The target is the plasmid maintenance system killer protein from Corynebacterium.

Target sequence: MEFRRNSLRRFHTNGVPPKYIPPELRAAARRKLVMIARATNINDLRIPPANHLERLSGNLDGYYSIRVNAQWRIIFIWTEKGAVDVEFTDYHH

Starting binder sequence: MSELSEKEMKKMLDEGWEKLDKNVELHFFALGMLRKYEEKGIEGIIREYRRLKRKKPKSMGKEIDEVFMTAVLYLIMQKLEEEREAQ

Co-folded model of the target and the binder:
Amino acid sequence: MEFRRNSLRRFHTNGVPPKYIPPELRAAARRKLVMIARATNINDLRIPPANHLERLSGNLDGYYSIRVNAQWRIIFIWTEKGAVDVEFTDYHH
Amino acid sequence: MSELSEKEMKKMLDEGWEKLDKNVELHFFALGMLRKYEEKGIEGIIREYRRLKRKKPKSMGKEIDEVFMTAVLYLIMQKLEEEREAQ
Repeated sequence: MEFRRNSLRRFHTNGVPPKYIPPELRAAARRKLVMIARATNINDLRIPPANHLERLSGNLDGYYSIRVNAQWRIIFIWTEKGAVDVEFTDYHH
Repeated sequence: MSELSEKEMKKMLDEGWEKLDKNVELHFFALGMLRKYEEKGIEGIIREYRRLKRKKPKSMGKEIDEVFMTAVLYLIMQKLEEEREAQ
């Protein structure tokens, strides 16, 4: 699994929280990162349904997203070797 | 005529999903069961359920039962949807 930022990689591997992730979301975000890291098929990420797995379009064509909460998502590109360019991002509806 | 409605099953399924969303280990038990169902059908998911009950501490038994129920409800709901589309 490949990350857009080293701080997110360190969060996944070592538990060191990056400043840009709100403290109240850090546990949920790390759980979602584990789900992405261990998925063997993109459809694994449809479960649980609260992930709201969706394929993005426009400037993020080729990305998938799963929700951490109503405002924050994890986005990534899905490849045969798993997720790449993994990033935690603020998403406005 | 079913005494357990699709609405009631969906509520139970939603409650099960909420628990799995908050517990990564249980989430992966459910995925493992569903993968075995995809490979071997009903025998696969039952065999995986029994394997987890033997391998994991007795204190996890209730949680593994709940994971199994959630996975089974999911499969039932999918089958019901498929049957409606075939009609």

All structures and effects on binding described here are computed predictions, not measurements.

Would p.Trp17Phe/p.Asp21Val make a better or a worse binder? In the binder's first helix, Trp17 rests on the target's Ile47, Pro48 and Pro49. Binder Asp21 touches target Pro48, hydrogen-bonds to the backbone of target Arg31 and forms a salt bridge with target Lys32. The prediction is a far worse binder, so the starting design remains the best so far. The new residues keep these contacts except the salt bridge, which uncharged valine cannot form. That loss, the smaller ring at position 17, or both may be responsible.

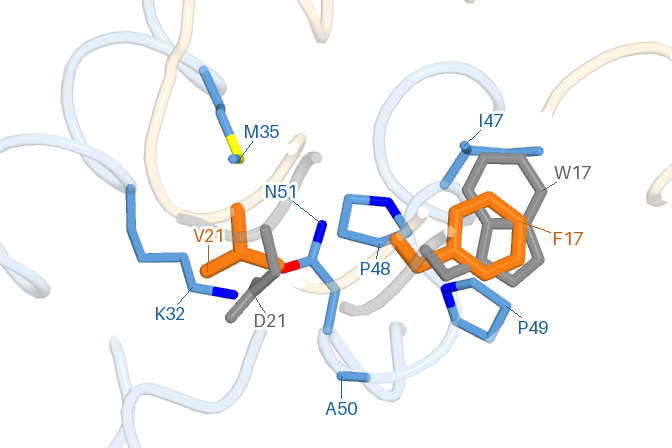
Binder substitutions p.Trp17Phe/p.Asp21Val near target Lys32, Ile47, Pro48 and Pro49, with old side chains gray, new ones orange and target residues blue. In every panel, a dashed line is a polar contact in that particular model; the description keeps to bonds found in a majority of the models.

Does p.Lys22Glu/p.Leu31Gly outperform the best design so far? Binder Lys22 only grazes target Arg31, while Leu31, in the binder's second helix, lies against target Asp44 and Ile47. No, it is predicted to underperform badly. Glu22 is just as peripheral, and Gly31 hardly reaches Ile47, though binder His27 gains contact with target Pro48. Glycine is the likelier culprit, since it removes a packing side chain and tends to destabilize helices.

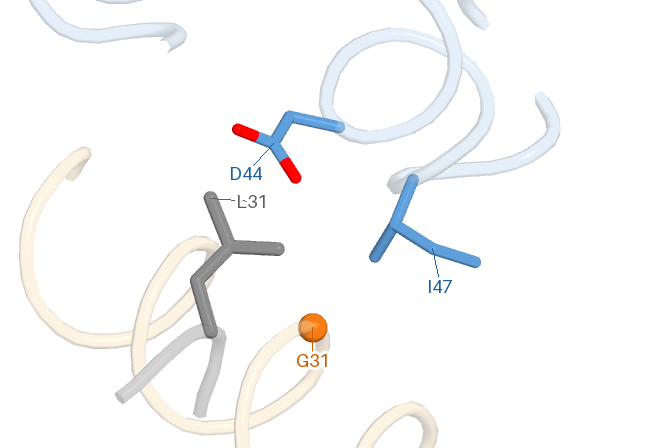
Binder substitution p.Leu31Gly beside target Asp44 and Ile47.

How would p.Leu20Phe/p.Leu31Pro change engagement with the target? Binder Leu20 brushes target Met35, and binder Leu31 covers target Asp44 and Ile47. Predicted engagement weakens sharply, and the binder finds no reliable placement. Proline lacks the backbone hydrogen that a helix needs and may distort the second helix, although the bulkier Phe20 could contribute.

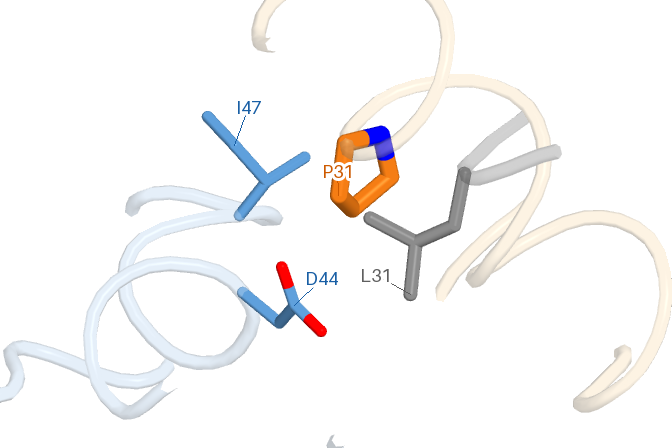
Binder substitution p.Leu31Pro with target Asp44 and Ile47.

Does p.Trp17Ser/p.Phe28Gln show enhanced affinity? It replaces binder Trp17, which spans target Ile47 to Pro49, and binder Phe28, which leans on target Arg38. No, predicted affinity is diminished. Gln28 still meets Arg38, and binder His27 gains a hydrogen bond to the backbone of target Ile47, but Ser17 only skims the prolines. A small polar side chain probably cannot replace a broad ring on this nonpolar patch.

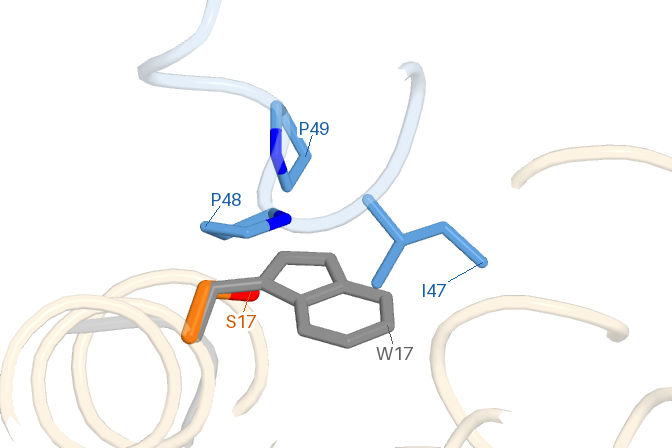
Binder substitution p.Trp17Ser by target Ile47, Pro48 and Pro49.

What is p.Leu31Met/p.Leu34Phe likely to do to binding? Both binder leucines face target Ile47, Leu34 only faintly, and Leu31 also meets target Asp44. It is predicted to diminish binding. Phe34 now sits against Ile47, but Met31 keeps only Asp44, and binder His27 loses Ile47 too. The added ring apparently does not make up for the packing lost around it.

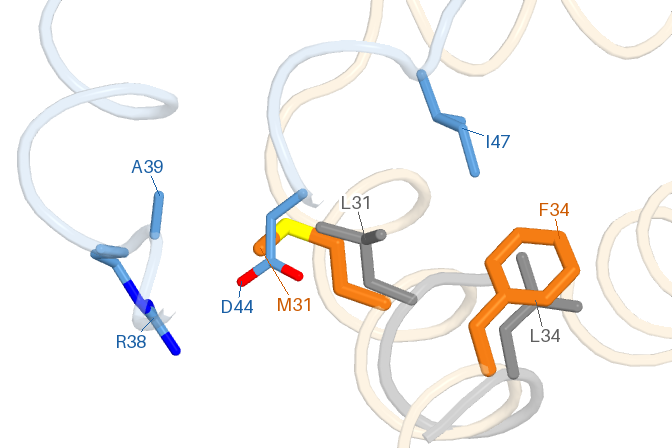
Binder substitutions p.Leu31Met/p.Leu34Phe around target Asp44 and Ile47.

Does p.Leu31Glu/p.Arg35Lys favor or disfavor binding? Binder Leu31 lies on target Asp44 and Ile47, while binder Arg35 forms a salt bridge with that aspartate and a hydrogen bond with target Thr40. The model says it disfavors binding. Lys35 preserves the bridge but not the hydrogen bond, and Glu31 puts a negative charge beside Asp44. Repulsion, lost packing and the missing bond could all contribute.

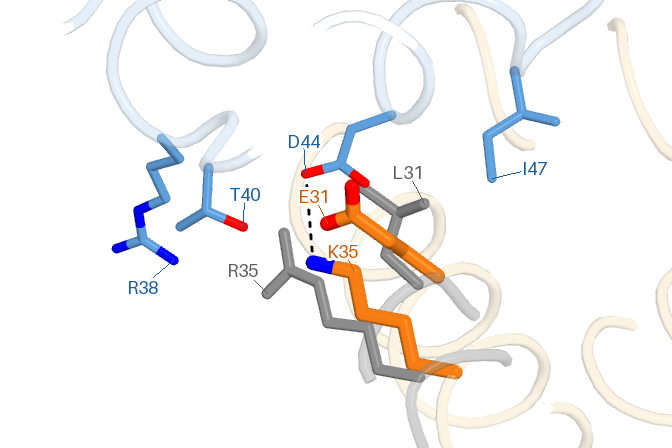
Binder substitutions p.Leu31Glu/p.Arg35Lys near target Thr40, Asp44 and Ile47.

Would p.Phe28Tyr/p.Leu31Phe turn this into a better or a worse binder? These positions in the binder's second helix meet target Arg38 and the target's Asp44–Ile47 pair, respectively. A worse binder is predicted. Both new rings keep the old partners, and binder His27 gains its hydrogen bond to target Ile47, so the contacts do not explain the decline.

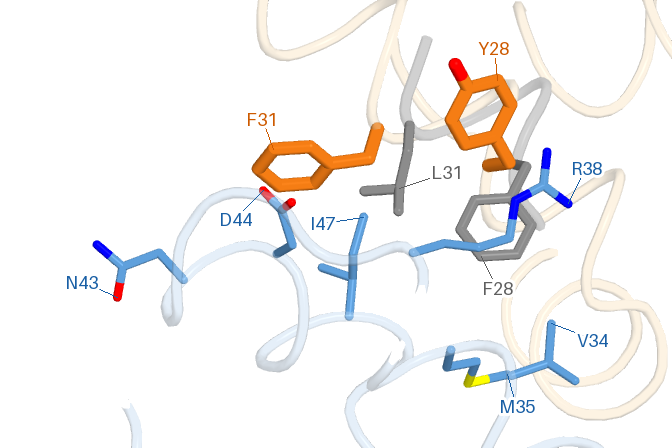
Binder substitutions p.Phe28Tyr/p.Leu31Phe facing target Arg38, Asp44 and Ile47.

Does p.Leu31Phe/p.Arg35Tyr outperform the best design so far? The binder's Leu31 and Arg35 share target Asp44, with the leucine also reaching target Ile47 and the arginine target Thr40. No, it falls far behind in the prediction, with no dependable bound arrangement. Phe31 still allowed docking in the previous variant, which casts suspicion on Tyr35, a residue with no positive charge to offer Asp44.

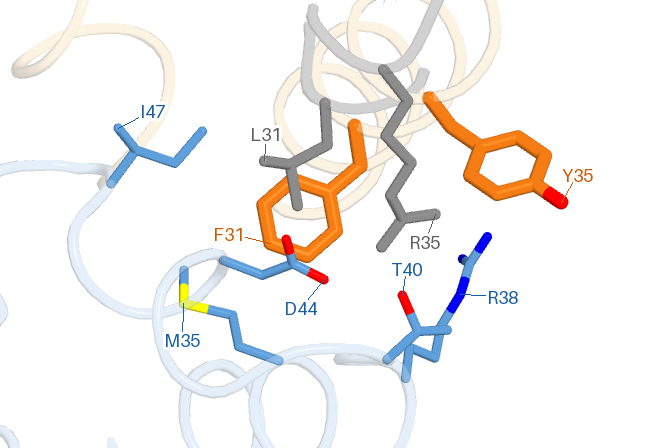
Binder substitutions p.Leu31Phe/p.Arg35Tyr with target Thr40, Asp44 and Ile47.

How would p.Arg35Pro/p.Tyr74Phe change engagement? Binder Arg35 holds target Thr40 and Asp44, and Tyr74, in the binder's fourth helix, touches target Ile47. Modelled engagement becomes much weaker, and the binder's position is uncertain. Proline removes the charge and may bend the helix, which seems more disruptive than losing tyrosine's hydroxyl, though the effects are not separated.

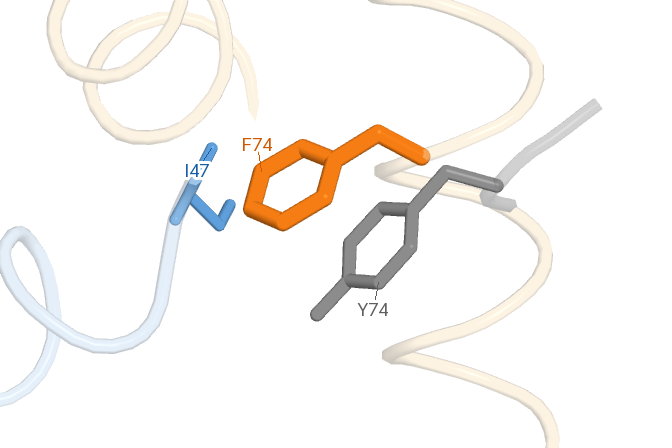
Binder substitution p.Tyr74Phe near target Ile47, with the variant laid onto the earlier design's pose.

Does p.Glu15Arg/p.Trp17Leu show enhanced affinity? Binder Glu15 has no lasting contact with the target, whereas binder Trp17 covers target Ile47, Pro48 and Pro49. No, computed affinity is diminished. Arg15 also stays out of contact, and Leu17 reaches only Pro49. This suggests that nonpolar character alone is not enough at position 17, and that breadth matters too.

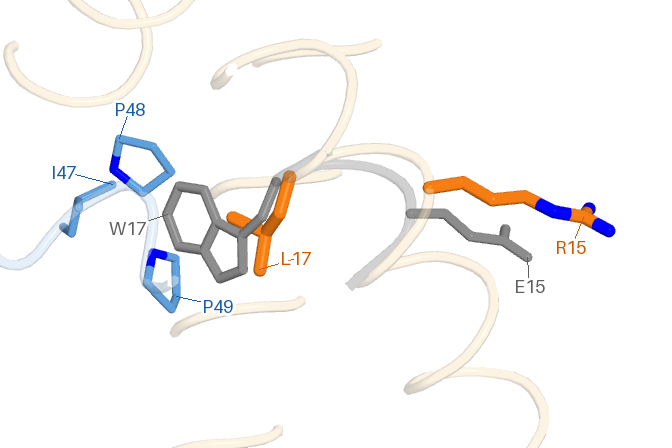
Binder substitutions p.Glu15Arg/p.Trp17Leu, shown with target Ile47, Pro48 and Pro49.

What is p.Asp21Glu/p.Phe28Tyr likely to do to binding? Binder Asp21 engages target Arg31, Lys32 and Pro48, and binder Phe28 rests on target Arg38. It is predicted to diminish binding greatly, leaving no trustworthy pose. Both substitutions are chemically mild, one lengthening an acid and the other adding a hydroxyl, and there are no reliable contacts to explain so large a drop.

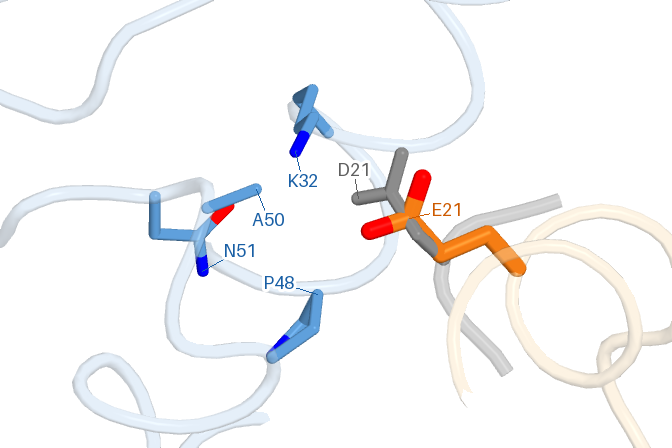
Binder substitution p.Asp21Glu near target Lys32 and Pro48.

Does p.Asp21Glu/p.Phe28Glu favor or disfavor binding? Again the binder residues replaced are the aspartate paired with target Lys32 and the ring on target Arg38. It does neither in the prediction, and the starting design stays the best so far. Glu21 keeps all the aspartate's contacts, Glu28 lies along Arg38, and binder His27 hydrogen-bonds to target Ile47. The longer acid can therefore be accommodated, so the previous drop may reflect Tyr28 or that particular pairing.

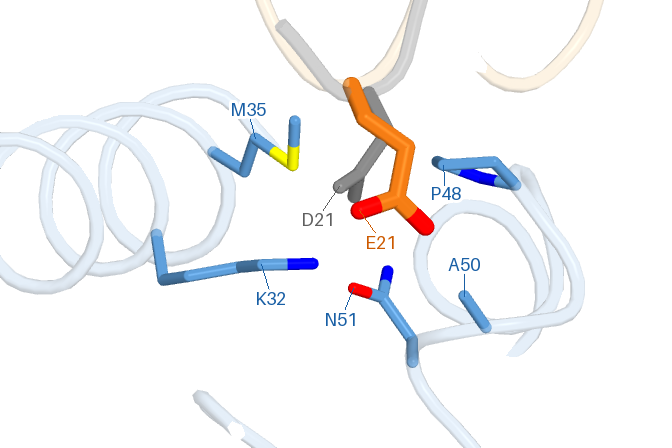
Binder substitution p.Asp21Glu among target Lys32, Met35 and Pro48.

Would p.Leu20Tyr/p.Asp21His give a better or a worse binder? Binder Leu20 makes glancing contact with target Met35, and binder Asp21 supplies polar links to target Arg31 and Lys32. The predicted result is a worse binder. Tyr20 has no stable partner, and His21 retains only target Pro48, although binder Lys22 settles against Arg31. As with valine, the loss of an acid facing Lys32 is a plausible cause.

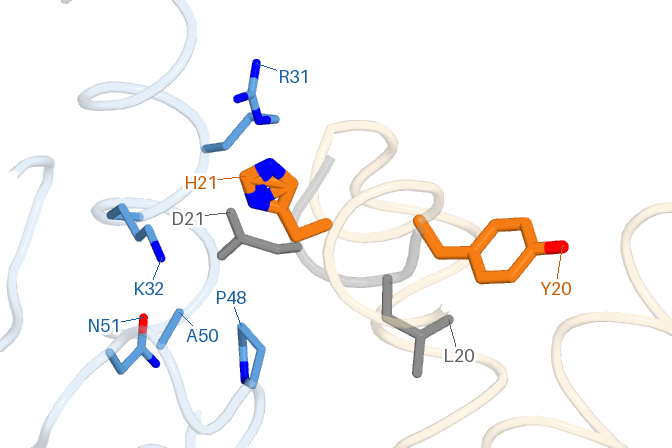
Binder substitutions p.Leu20Tyr/p.Asp21His near target Arg31, Lys32 and Pro48.

Does p.Lys22Arg/p.Phe28Met outperform the best design so far? Binder Lys22 sits at the fringe of target Arg31, and binder Phe28 lies against target Arg38. Yes, it is predicted to outperform, and both substitutions are carried forward. Arg22 stays at the fringe, flexible Met28 keeps Arg38, and binder His27 gains the hydrogen bond to the backbone of target Ile47. That bond also appeared in variants that did not improve, so the contacts leave the gain largely unexplained.

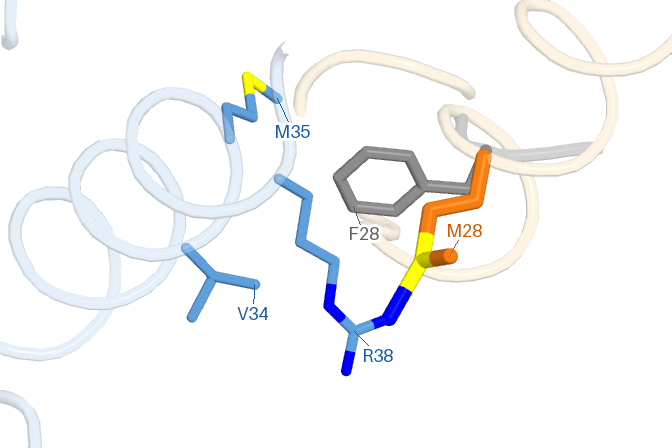
Binder substitution p.Phe28Met beside target Val34, Met35 and Arg38.

How would p.Trp17Tyr/p.Val24Trp change this new design's engagement? Binder Trp17 covers target Ile47 to Pro49, while binder Val24 nestles against the target helix at Arg31 and Val34. Engagement is predicted to weaken severely, with no convincing docking, and neither substitution is kept. Tryptophan may be too large for the space valine fills, and tyrosine may cover the prolines less well.

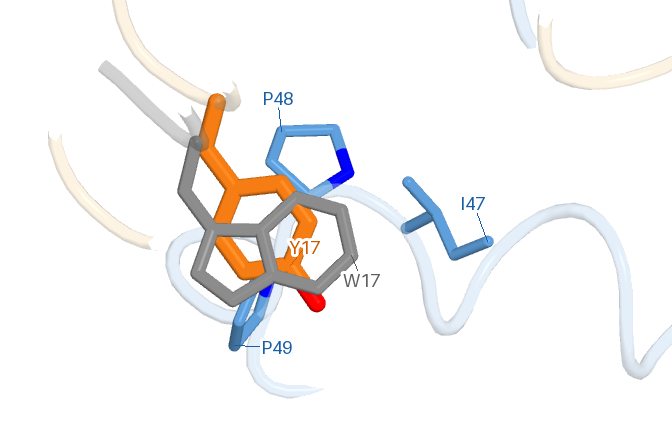
Binder substitution p.Trp17Tyr with target Ile47, Pro48 and Pro49.

Does p.His27Trp/p.Met28Phe show enhanced affinity over the best design so far? Binder His27 touches target Met35 and Ile47 and hydrogen-bonds to the latter's backbone, while binder Met28 meets target Arg38. Yes, predicted affinity is enhanced, and this variant becomes the best design so far. Trp27 keeps the histidine's contacts and extends to target Asp44 and Leu45, while the restored Phe28 stays on Arg38. Tryptophan probably helps by offering a wider surface while still donating a hydrogen bond, though it is not tested alone.

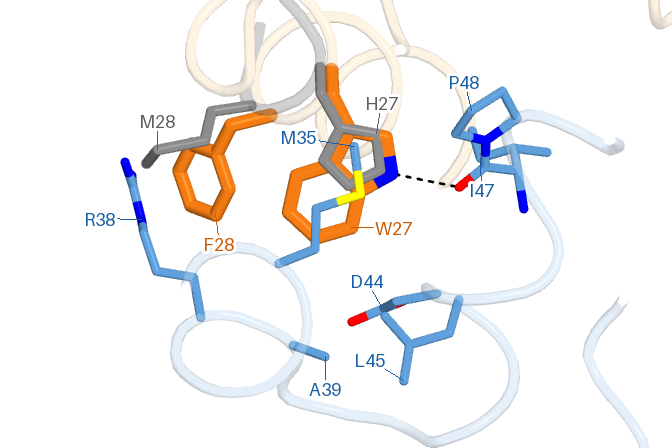
Binder substitutions p.His27Trp/p.Met28Phe among target Met35, Arg38, Asp44, Leu45 and Ile47.

What is p.Arg22Glu/p.Leu31Ile likely to do to binding? Binder Arg22 scarcely meets target Arg31, and binder Leu31 still lies on target Asp44 and Ile47. Likely nothing, as predicted binding is about the same, and the substitutions are not kept. Glu22 remains peripheral and Ile31 preserves both contacts, though binder Trp27 loses target Leu45. Isoleucine's similar size and nonpolar character probably suit the site. The tolerance of Glu22 also supports glycine as the main problem in p.Lys22Glu/p.Leu31Gly.

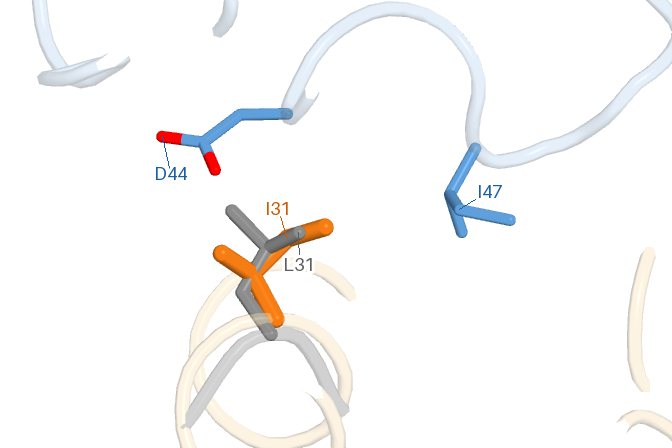
Binder substitution p.Leu31Ile against target Asp44 and Ile47.

The best design overall is the starting binder with p.Lys22Arg/p.His27Trp, position 28 having returned to phenylalanine. It is predicted to bind far better than the start, with a confidently modelled interface.

Final binder sequence: MSELSEKEMKKMLDEGWEKLDRNVELWFFALGMLRKYEEKGIEGIIREYRRLKRKKPKSMGKEIDEVFMTAVLYLIMQKLEEEREAQ

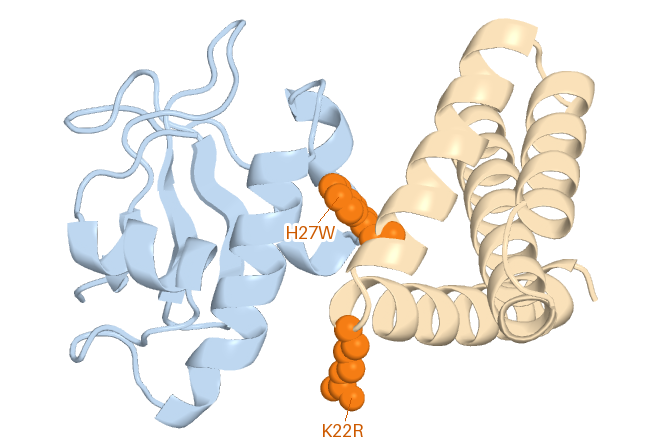
The whole final complex, with the target pale blue, the binder pale orange and the side chains that differ from the start as orange spheres.

The predictions favor a binder that surrounds the target's Ile47–Pro49 stretch with nonpolar side chains and places opposite charges beside target Lys32 and Asp44. They favor tryptophan at binder position 17, over the prolines, and at position 27, where it spans target Met35 to Ile47 and bonds to the backbone. Binder position 31 suits leucine or isoleucine against target Asp44 and Ile47. Position 21 suits an acid facing target Lys32, and position 35 an arginine that reaches both target Asp44 and Thr40.

Compact valine remains the supported choice at binder position 24, against target Arg31, Val34 and Met35. Position 28, on target Arg38, is more permissive, with phenylalanine, methionine and glutamate all appearing in designs that hold level or improve, and position 22 appears to accept either charge. Because the substitutions come in pairs, the cautions are inferences. The predictions argue against smaller residues at binder position 17, losing the charge at 21 or 35, great bulk at 24, tyrosine at 28, glycine, an acid or an aromatic ring at 31, and proline in the second helix.